The starting design was a 93-residue minibinder that sat with its second strand paired against the C-terminal tail of MraZ, a bacterial transcriptional regulator. Nothing here was measured: every structure and outcome came from a predictive model.

Target: MRSQYTFTGQYDFVIDSKNRINIPSIFRKQLNKSDKNTFVITKGIDHCIWVYPLGEWEKIEKELSQLSSLSKTNRIFLRNHLRHAKIVSSDDQGRLILTKNLIQYANILKDITIIGVLNKIEIWDNATLEVSDNNQSIDEDSYEELSKSVNI

Starting design: SEEEKRLGKELKKATEELGVEVYKIKPWKELPEKVKKAVEKVLKYALEKGQLIGPEKDLDPEKIDLVYIGFREFEDGELQVQIIVFFKSKLNQ

Predicted starting complex, target first:
């Protein structure tokens, strides 16, 4: 089943002290009236934040609810998505407020990259994204990395 | 924990006092010794608590090539500290 949303490209932003980020205007132009400027934000599988327009989230929920049998792994994945998912609306300037929990999960400090991934948007800390890209590389410039966030 | 908070604030203070640029990947050997020691304390604490993320289980400061240091202060005063260390890949040597 094809998504009506086609988010592509990457865009650099800076998260402010009030945990606000801008949804790129080119992504906002793809929203339907039924989205009501509303998104679902949740943890990505990698240390990033996944953002779905409301309409896409509802479609995903409907598709999942039609599956009669879910593995233990699928049930755990769904619980993690629903448990940490939050419905948020953008303001008049197209900004979303991210939760502290998601900011900490994604290790977001200041500079962020917003990436369109077809039916969803990903929000990444720039350093974390660079590490993720390097860990997936096979070329000779790959680095092994070791990291940890310390919350105070 | 209070120890974790103390180590993070010590690192932040050292970077500020010694003018170390944060939010940038830098060569480890170029860092002032006080900053290196503060980073090592945070990494050692994280290792002992099983809080490090990465494929390498053995932290050897002599093998660190690059480092990234960053902070985020929340409105409630809590300090988030991010340290990423890079070792040269075995594929490069």
């Amino acid at each position: 089943m094809r998504s009506q949303y086609t988010f592509t490209g990457q865009y650099d932003f800076v998260i402010d002290s009030k945990n606000r980020i801008n949804i790129p205007s080119i992504f906002r132009k793809q929203l339907n009236k039924s989205d009501k400027n509303t998104f679902v934000i949740t943890k990505g599988i990698d240390h990033c934040i996944w953002v779905y327009p409301l309409g896409e989230w509802e479609k995903i929920e409907k598709e999942l609810s039609q599956l009669s049998s879910l593995s233990k792994t699928n049930r755990i994945f769904l619980r993690n998505h629903l448990r940490h998912a939050k419905i948020v609306s953008s303001d008049d300037q197209g900004r979303l407020i991210l939760t502290k929990n998601l900011i900490q999960y994604a290790n977001i400090l200041k500079d962020i990259t917003i990436i369109g991934v077809l039916n969803k948007i990903e929000i990444w800390d720039n350093a974390t994204l660079e590490v993720s890209d390097n860990n997936q590389s096979i070329d000779e410039d790959s680095y092994e990395e070791l990291s940890k966030s310390v919350n105070i | 924990s209070e120890e974790e908070k103390r180590l993070g604030k010590e690192l932040k203070k050292a970077t500020e006092e010694l003018g170390v640029e944060v939010y940038k990947i830098k060569p480890w050997k170029e860092l002032p010794e006080k900053v290196k020691k503060a980073v090592e304390k945070v990494l050692k604490y994280a290792l002992e608590k099983g809080q490090l993320i990465g494929p390498e289980k053995d932290l050897d400061p002599e093998k660190i090539d690059l480092v990234y240091i960053g902070f985020r202060e929340f409105e409630d005063g809590e300090l988030q500290v991010q340290i990423i260390v890079f070792f040269k890949s075995k594929l490069n040597q």

Backbone hydrogen bonds joined binder residues 79 to 89 to target residues 142 to 152. On the binder's first strand, R72 lay against target I15 and L109, hydrogen bonding to N19 and the backbones of D16 and L109, while F74 rested on target K100, I103 and Q104. The binder's D76 and E78 formed salt bridges with that same K100.

E75K+Q82L brought a predicted gain in binding. Binder position 75, in a loop, gave up its salt bridge to target K18 but stayed in contact. On the second strand, L82 met target N107 and L109 as the glutamine had, perhaps making a better nonpolar partner for L109. Neither substitution was tested alone, and both were carried forward.

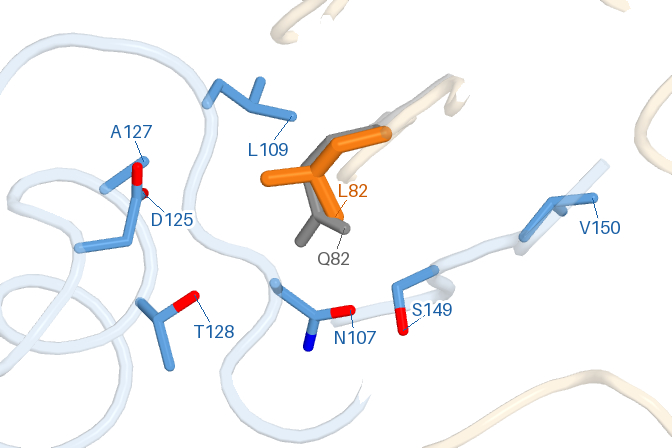
Q82L near target N107 and L109, with the old side chain in gray, the new one in orange and target residues in blue. These views use one predicted model apiece and draw its polar contacts as dashes; the description keeps to bonds found in a majority of the models.

With F74V+F87K, the binder was predicted to hold MraZ far more loosely, and the model could not place it reliably. Valine probably lacked the reach of F74 across target K100, I103 and Q104, while lysine put a charge where F87 had covered target L146. Either could have been responsible.

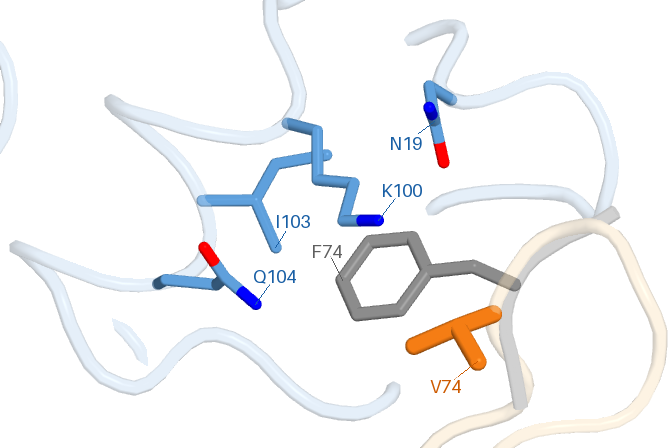
F74V overlaid on the earlier pose, near target K100, I103 and Q104.

The P55I+K75E+E78D variant was a worse predicted binder than the best design so far. I55 lost the proline's faint contact with target L146, E75 only grazed target S17 and K18, and D78 kept the salt bridge to target K100. These small shifts offered no clear explanation.

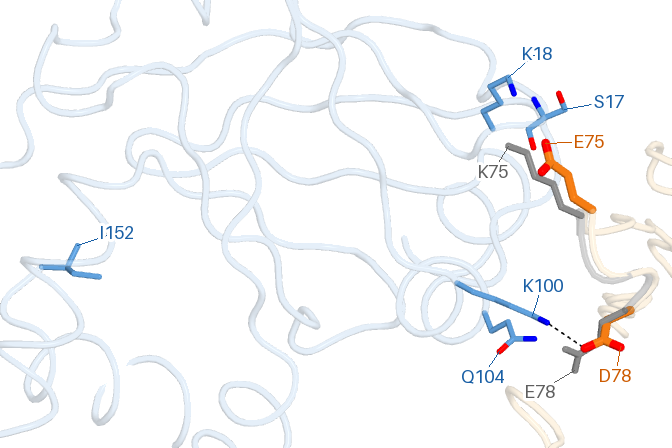
E78D and K75E with target S17, K18 and K100.

Predicted binding fell sharply with R72F+I84Y. On the second strand, Y84 reached more of the target than isoleucine had, adding a hydrogen bond to T128. F72 still touched target I15 and L109, but its ring could make none of the arginine's hydrogen bonds. That loss was a plausible cause, though the bulkier tyrosine may also have hurt.

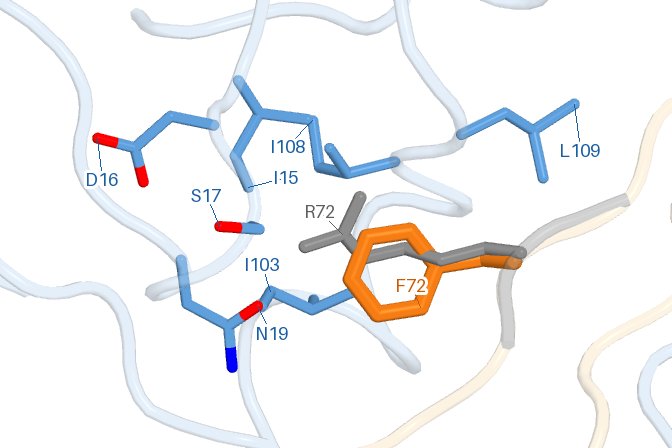
R72F among target I15, D16, N19 and L109.

Y68H+L79H+L91F greatly reduced modelled binding and left the binder's position uncertain. Y68, on the first strand, had leaned on target A127, L79 had brushed target I152, and L91 had no stable contact. Smaller, more polar histidines may have suited the first two sites poorly, but the three effects could not be separated.

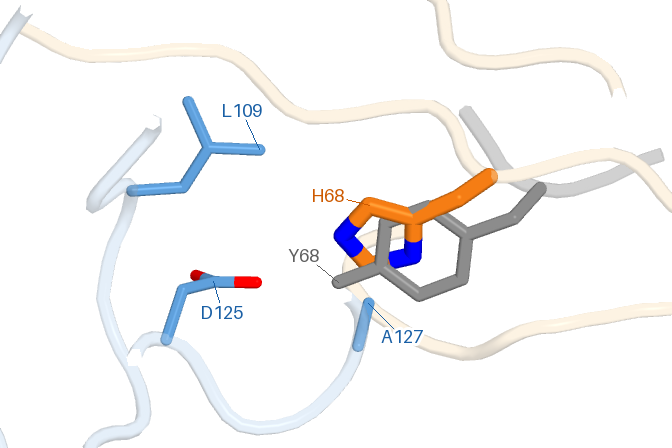
Y68H beside target L109, D125 and A127.

For A46Y+L79I, the prediction was a loss. A46, in the binder's second helix, had nestled against target V150, and tyrosine made no lasting contact there, perhaps being too large for the spot. I79 also lost the leucine's light touch on target I152.

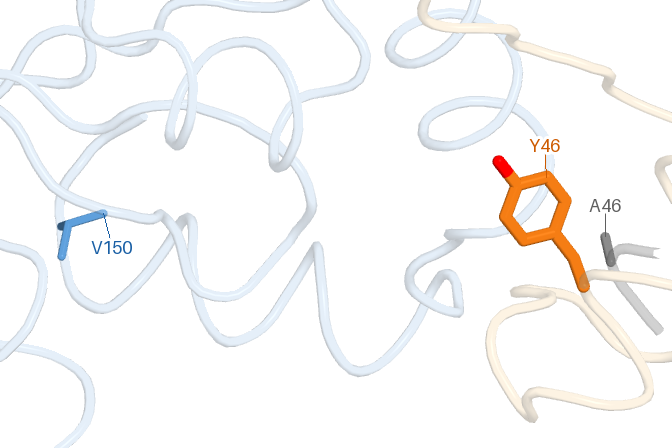
A46Y and target V150.

R72E+L79A was predicted to bind much more loosely, with no dependable placement on MraZ. Glutamate cannot donate hydrogen bonds to backbone carbonyls as arginine does, so it probably could not hold the site at target D16 and L109. Alanine also trimmed away the side chain that had skimmed target I152.

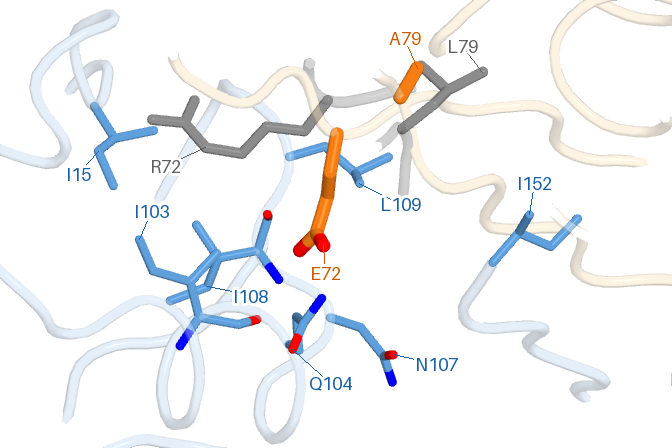
R72E and L79A overlaid on the earlier pose, with target I15, L109 and I152.

The F71I+I83D variant was a far worse binder in the model, which found no convincing complex. Both strand residues had been marginal contacts, F71 with target L109 and I83 with target K148 and S149, so the interface explained little. Aspartate is a poor strand former, and the damage may have been to the binder's own fold.

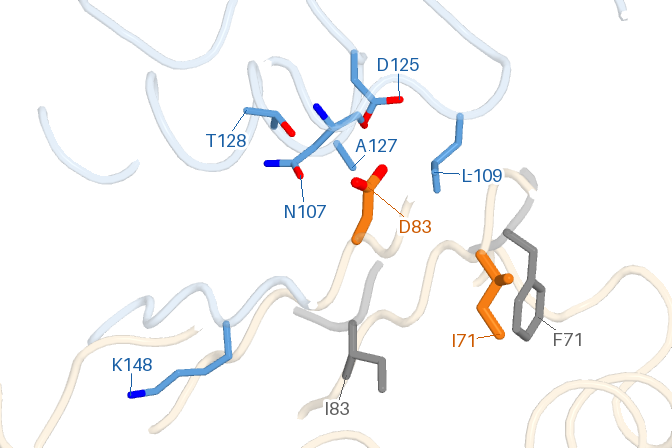
I83D and F71I overlaid on the earlier pose, with target L109 and K148.

Computed binding dropped steeply with L66M+F86V+N92S. F86, on the second strand, had pressed against target V131 and E145, whereas valine only skimmed V131, L146 and S147. M66 and S92 lost faint contacts with the target's tail. New contacts appeared elsewhere, but seemingly did not make up for these losses, of which the aromatic ring looked the largest.

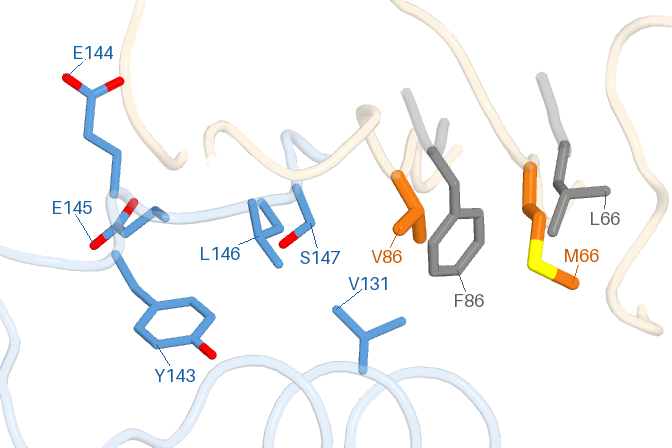
F86V and L66M near target V131, Y143 and E145.

E4R+V42A+L66V cut predicted binding heavily, and the binder had no reliable position. From the binder's helices, E4 had touched target I152, and V42 both V150 and I152. Shrinking V42 may have loosened this nonpolar cradle, though the charge reversal at position 4 or the shorter V66, near target Y143, could have contributed.

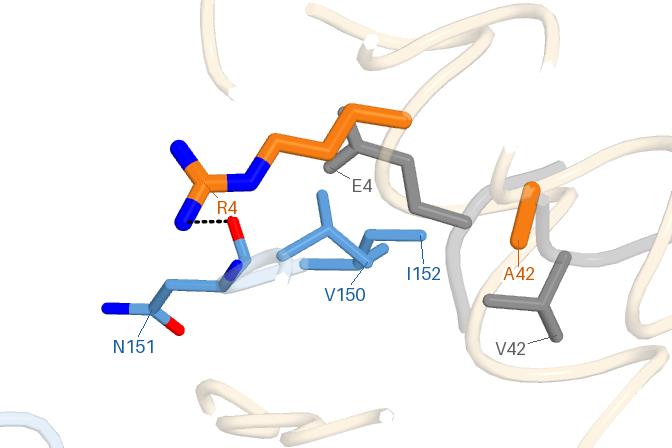
E4R and V42A by target V150, N151 and I152.

E56Y+R72Y meant a large predicted loss, again without a trustworthy pose. The loop residue E56 had lain along target L146 and K148, close to the like charge of E144. Any relief from removing that charge was apparently outweighed, perhaps because tyrosine's single hydroxyl could not replace the hydrogen bonding of R72.

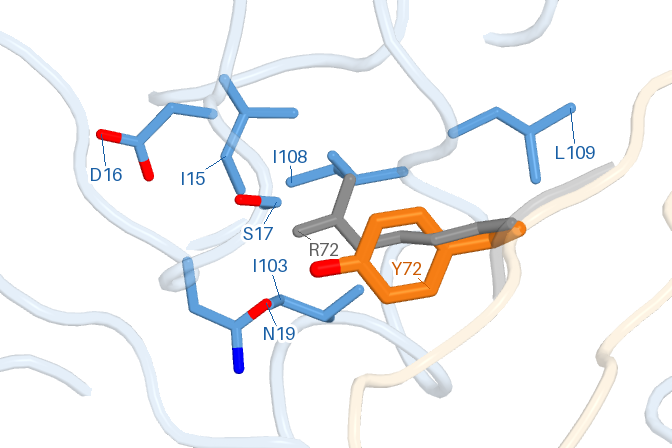
R72Y overlaid on the earlier pose, near target D16, N19 and L109.

With R72D+D76E, the expected grip was far looser and the placement unresolved. Glutamate preserved the charge that binder position 76 had offered target K100. The likelier culprit was the short, acidic D72, poorly suited to facing the target's backbone carbonyls.

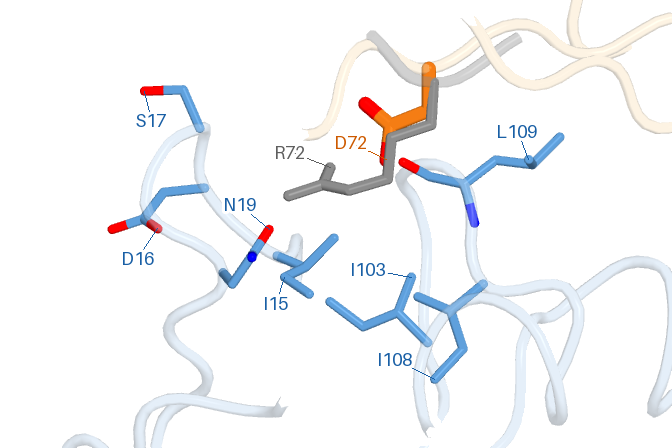
R72D overlaid on the earlier pose, near target I15, D16 and L109.

Q51K+R72V was also a much worse predicted binder that the model could not seat with confidence. The binder's Q51 had only grazed target S149, while valine removed both the reach and the hydrogen bond donors of R72. Aromatic, acidic and small nonpolar replacements had now all accompanied large losses, implicating the arginine even though it was never changed alone.

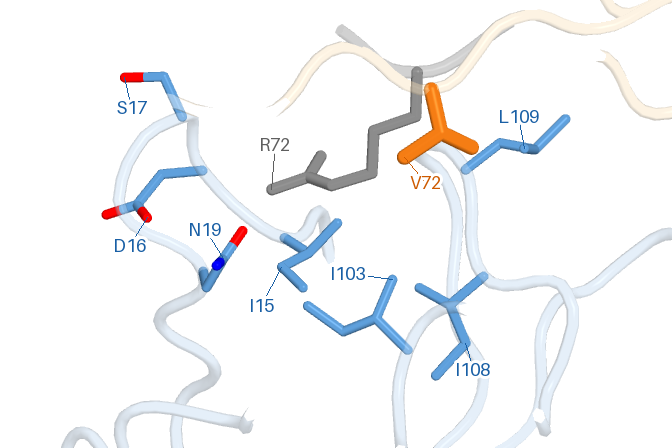
R72V overlaid on the earlier pose, near target I15, N19 and L109.

Predicted binding went up with I25A+P55I+K75E. In the binder's loops, A25 dropped a faint contact with target E130, I55 settled against target K148, and the restored E75 touched target K18. Binder L43 also met target V150, and I53 gained a backbone hydrogen bond to target K148, suggesting a snugger hold on the tail. P55I and K75E had earlier lost ground alongside E78D, so their effect seemed to depend on context. All three substitutions were carried forward.

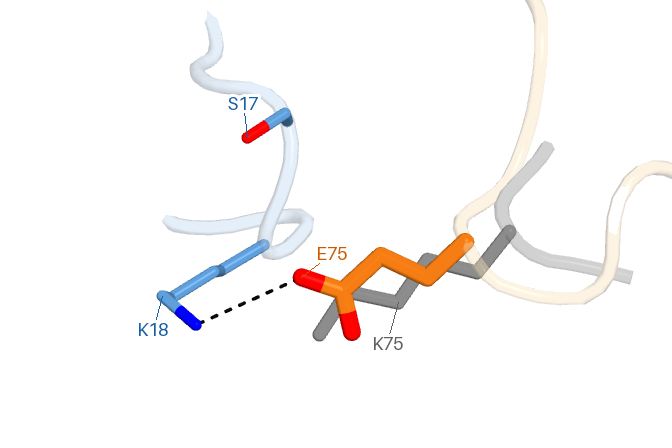
K75E beside target S17 and K18.

E78D+F86Y boosted modelled binding further, and both substitutions were kept. D78 retained the salt bridge to target K100 and now also lay against that lysine. Y86 remained aromatic but only lightly touched target E130, V131 and L146, and binder residues 53, 55 and 75 lost contacts. The contacts did not readily explain the gain.

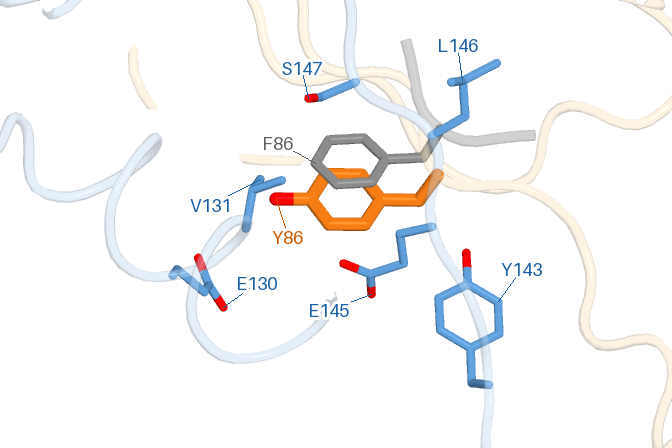
F86Y among target E130, V131 and L146.

V42L+I53K made essentially no predicted difference and was not kept. L42 touched target V150 more lightly than valine had, and K53 lost the isoleucine's glancing contacts with target H47, L146 and S147. Both positions apparently tolerated these changes.

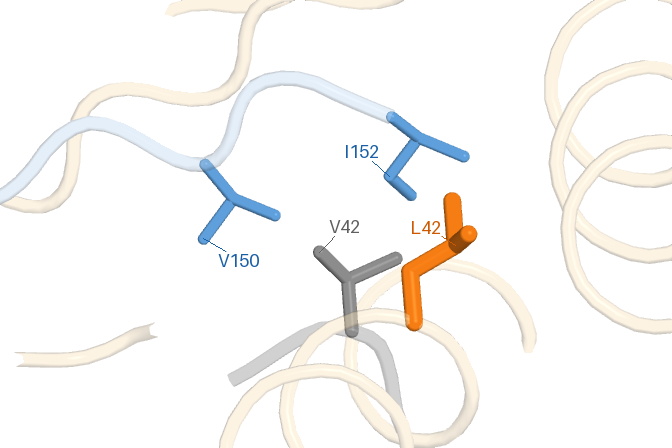
V42L near target V150 and I152.

The best design overall was therefore the E78D+F86Y variant, which differed from the start by I25A+P55I+E78D+Q82L+F86Y. It was predicted to bind far better than the starting design, with a confidently modelled interface.

Final design: SEEEKRLGKELKKATEELGVEVYKAKPWKELPEKVKKAVEKVLKYALEKGQLIGIEKDLDPEKIDLVYIGFREFEDGDLQVLIIVYFKSKLNQ

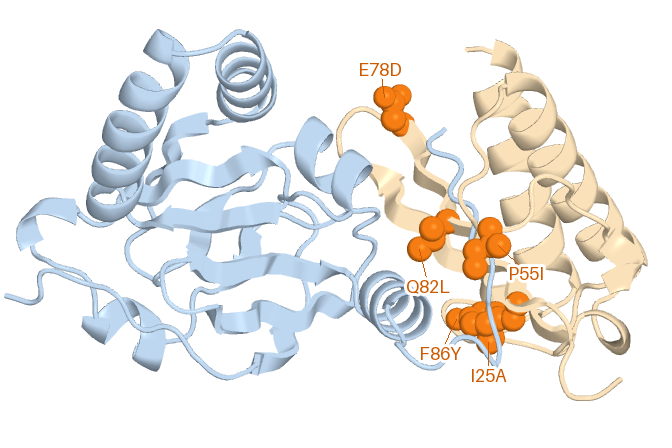
The final complex, with the target in pale blue, the binder in pale orange and side chains that differ from the start as orange spheres.

For MraZ, the predictions favored a binder that kept arginine at position 72, lying on target I15 and L109 and hydrogen bonding to N19 and the nearby backbone. They favored acidic residues at binder positions 76 and 78 facing target K100, and nonpolar cover from F74 over target I103, L82 over L109, I84 over A127 and V131, and F87 over L146. Binder position 86 did best with an aromatic ring, while target V150 was well served by alanine at binder position 46 and valine or leucine at 42.

The predictions argued against replacing R72, shrinking the aromatics at 68, 74 or 86, adding charge at 83 or 87, or adding bulk at 46 or 84. Every variant combined substitutions, so these preferences remain inferences, with the arginine the best supported.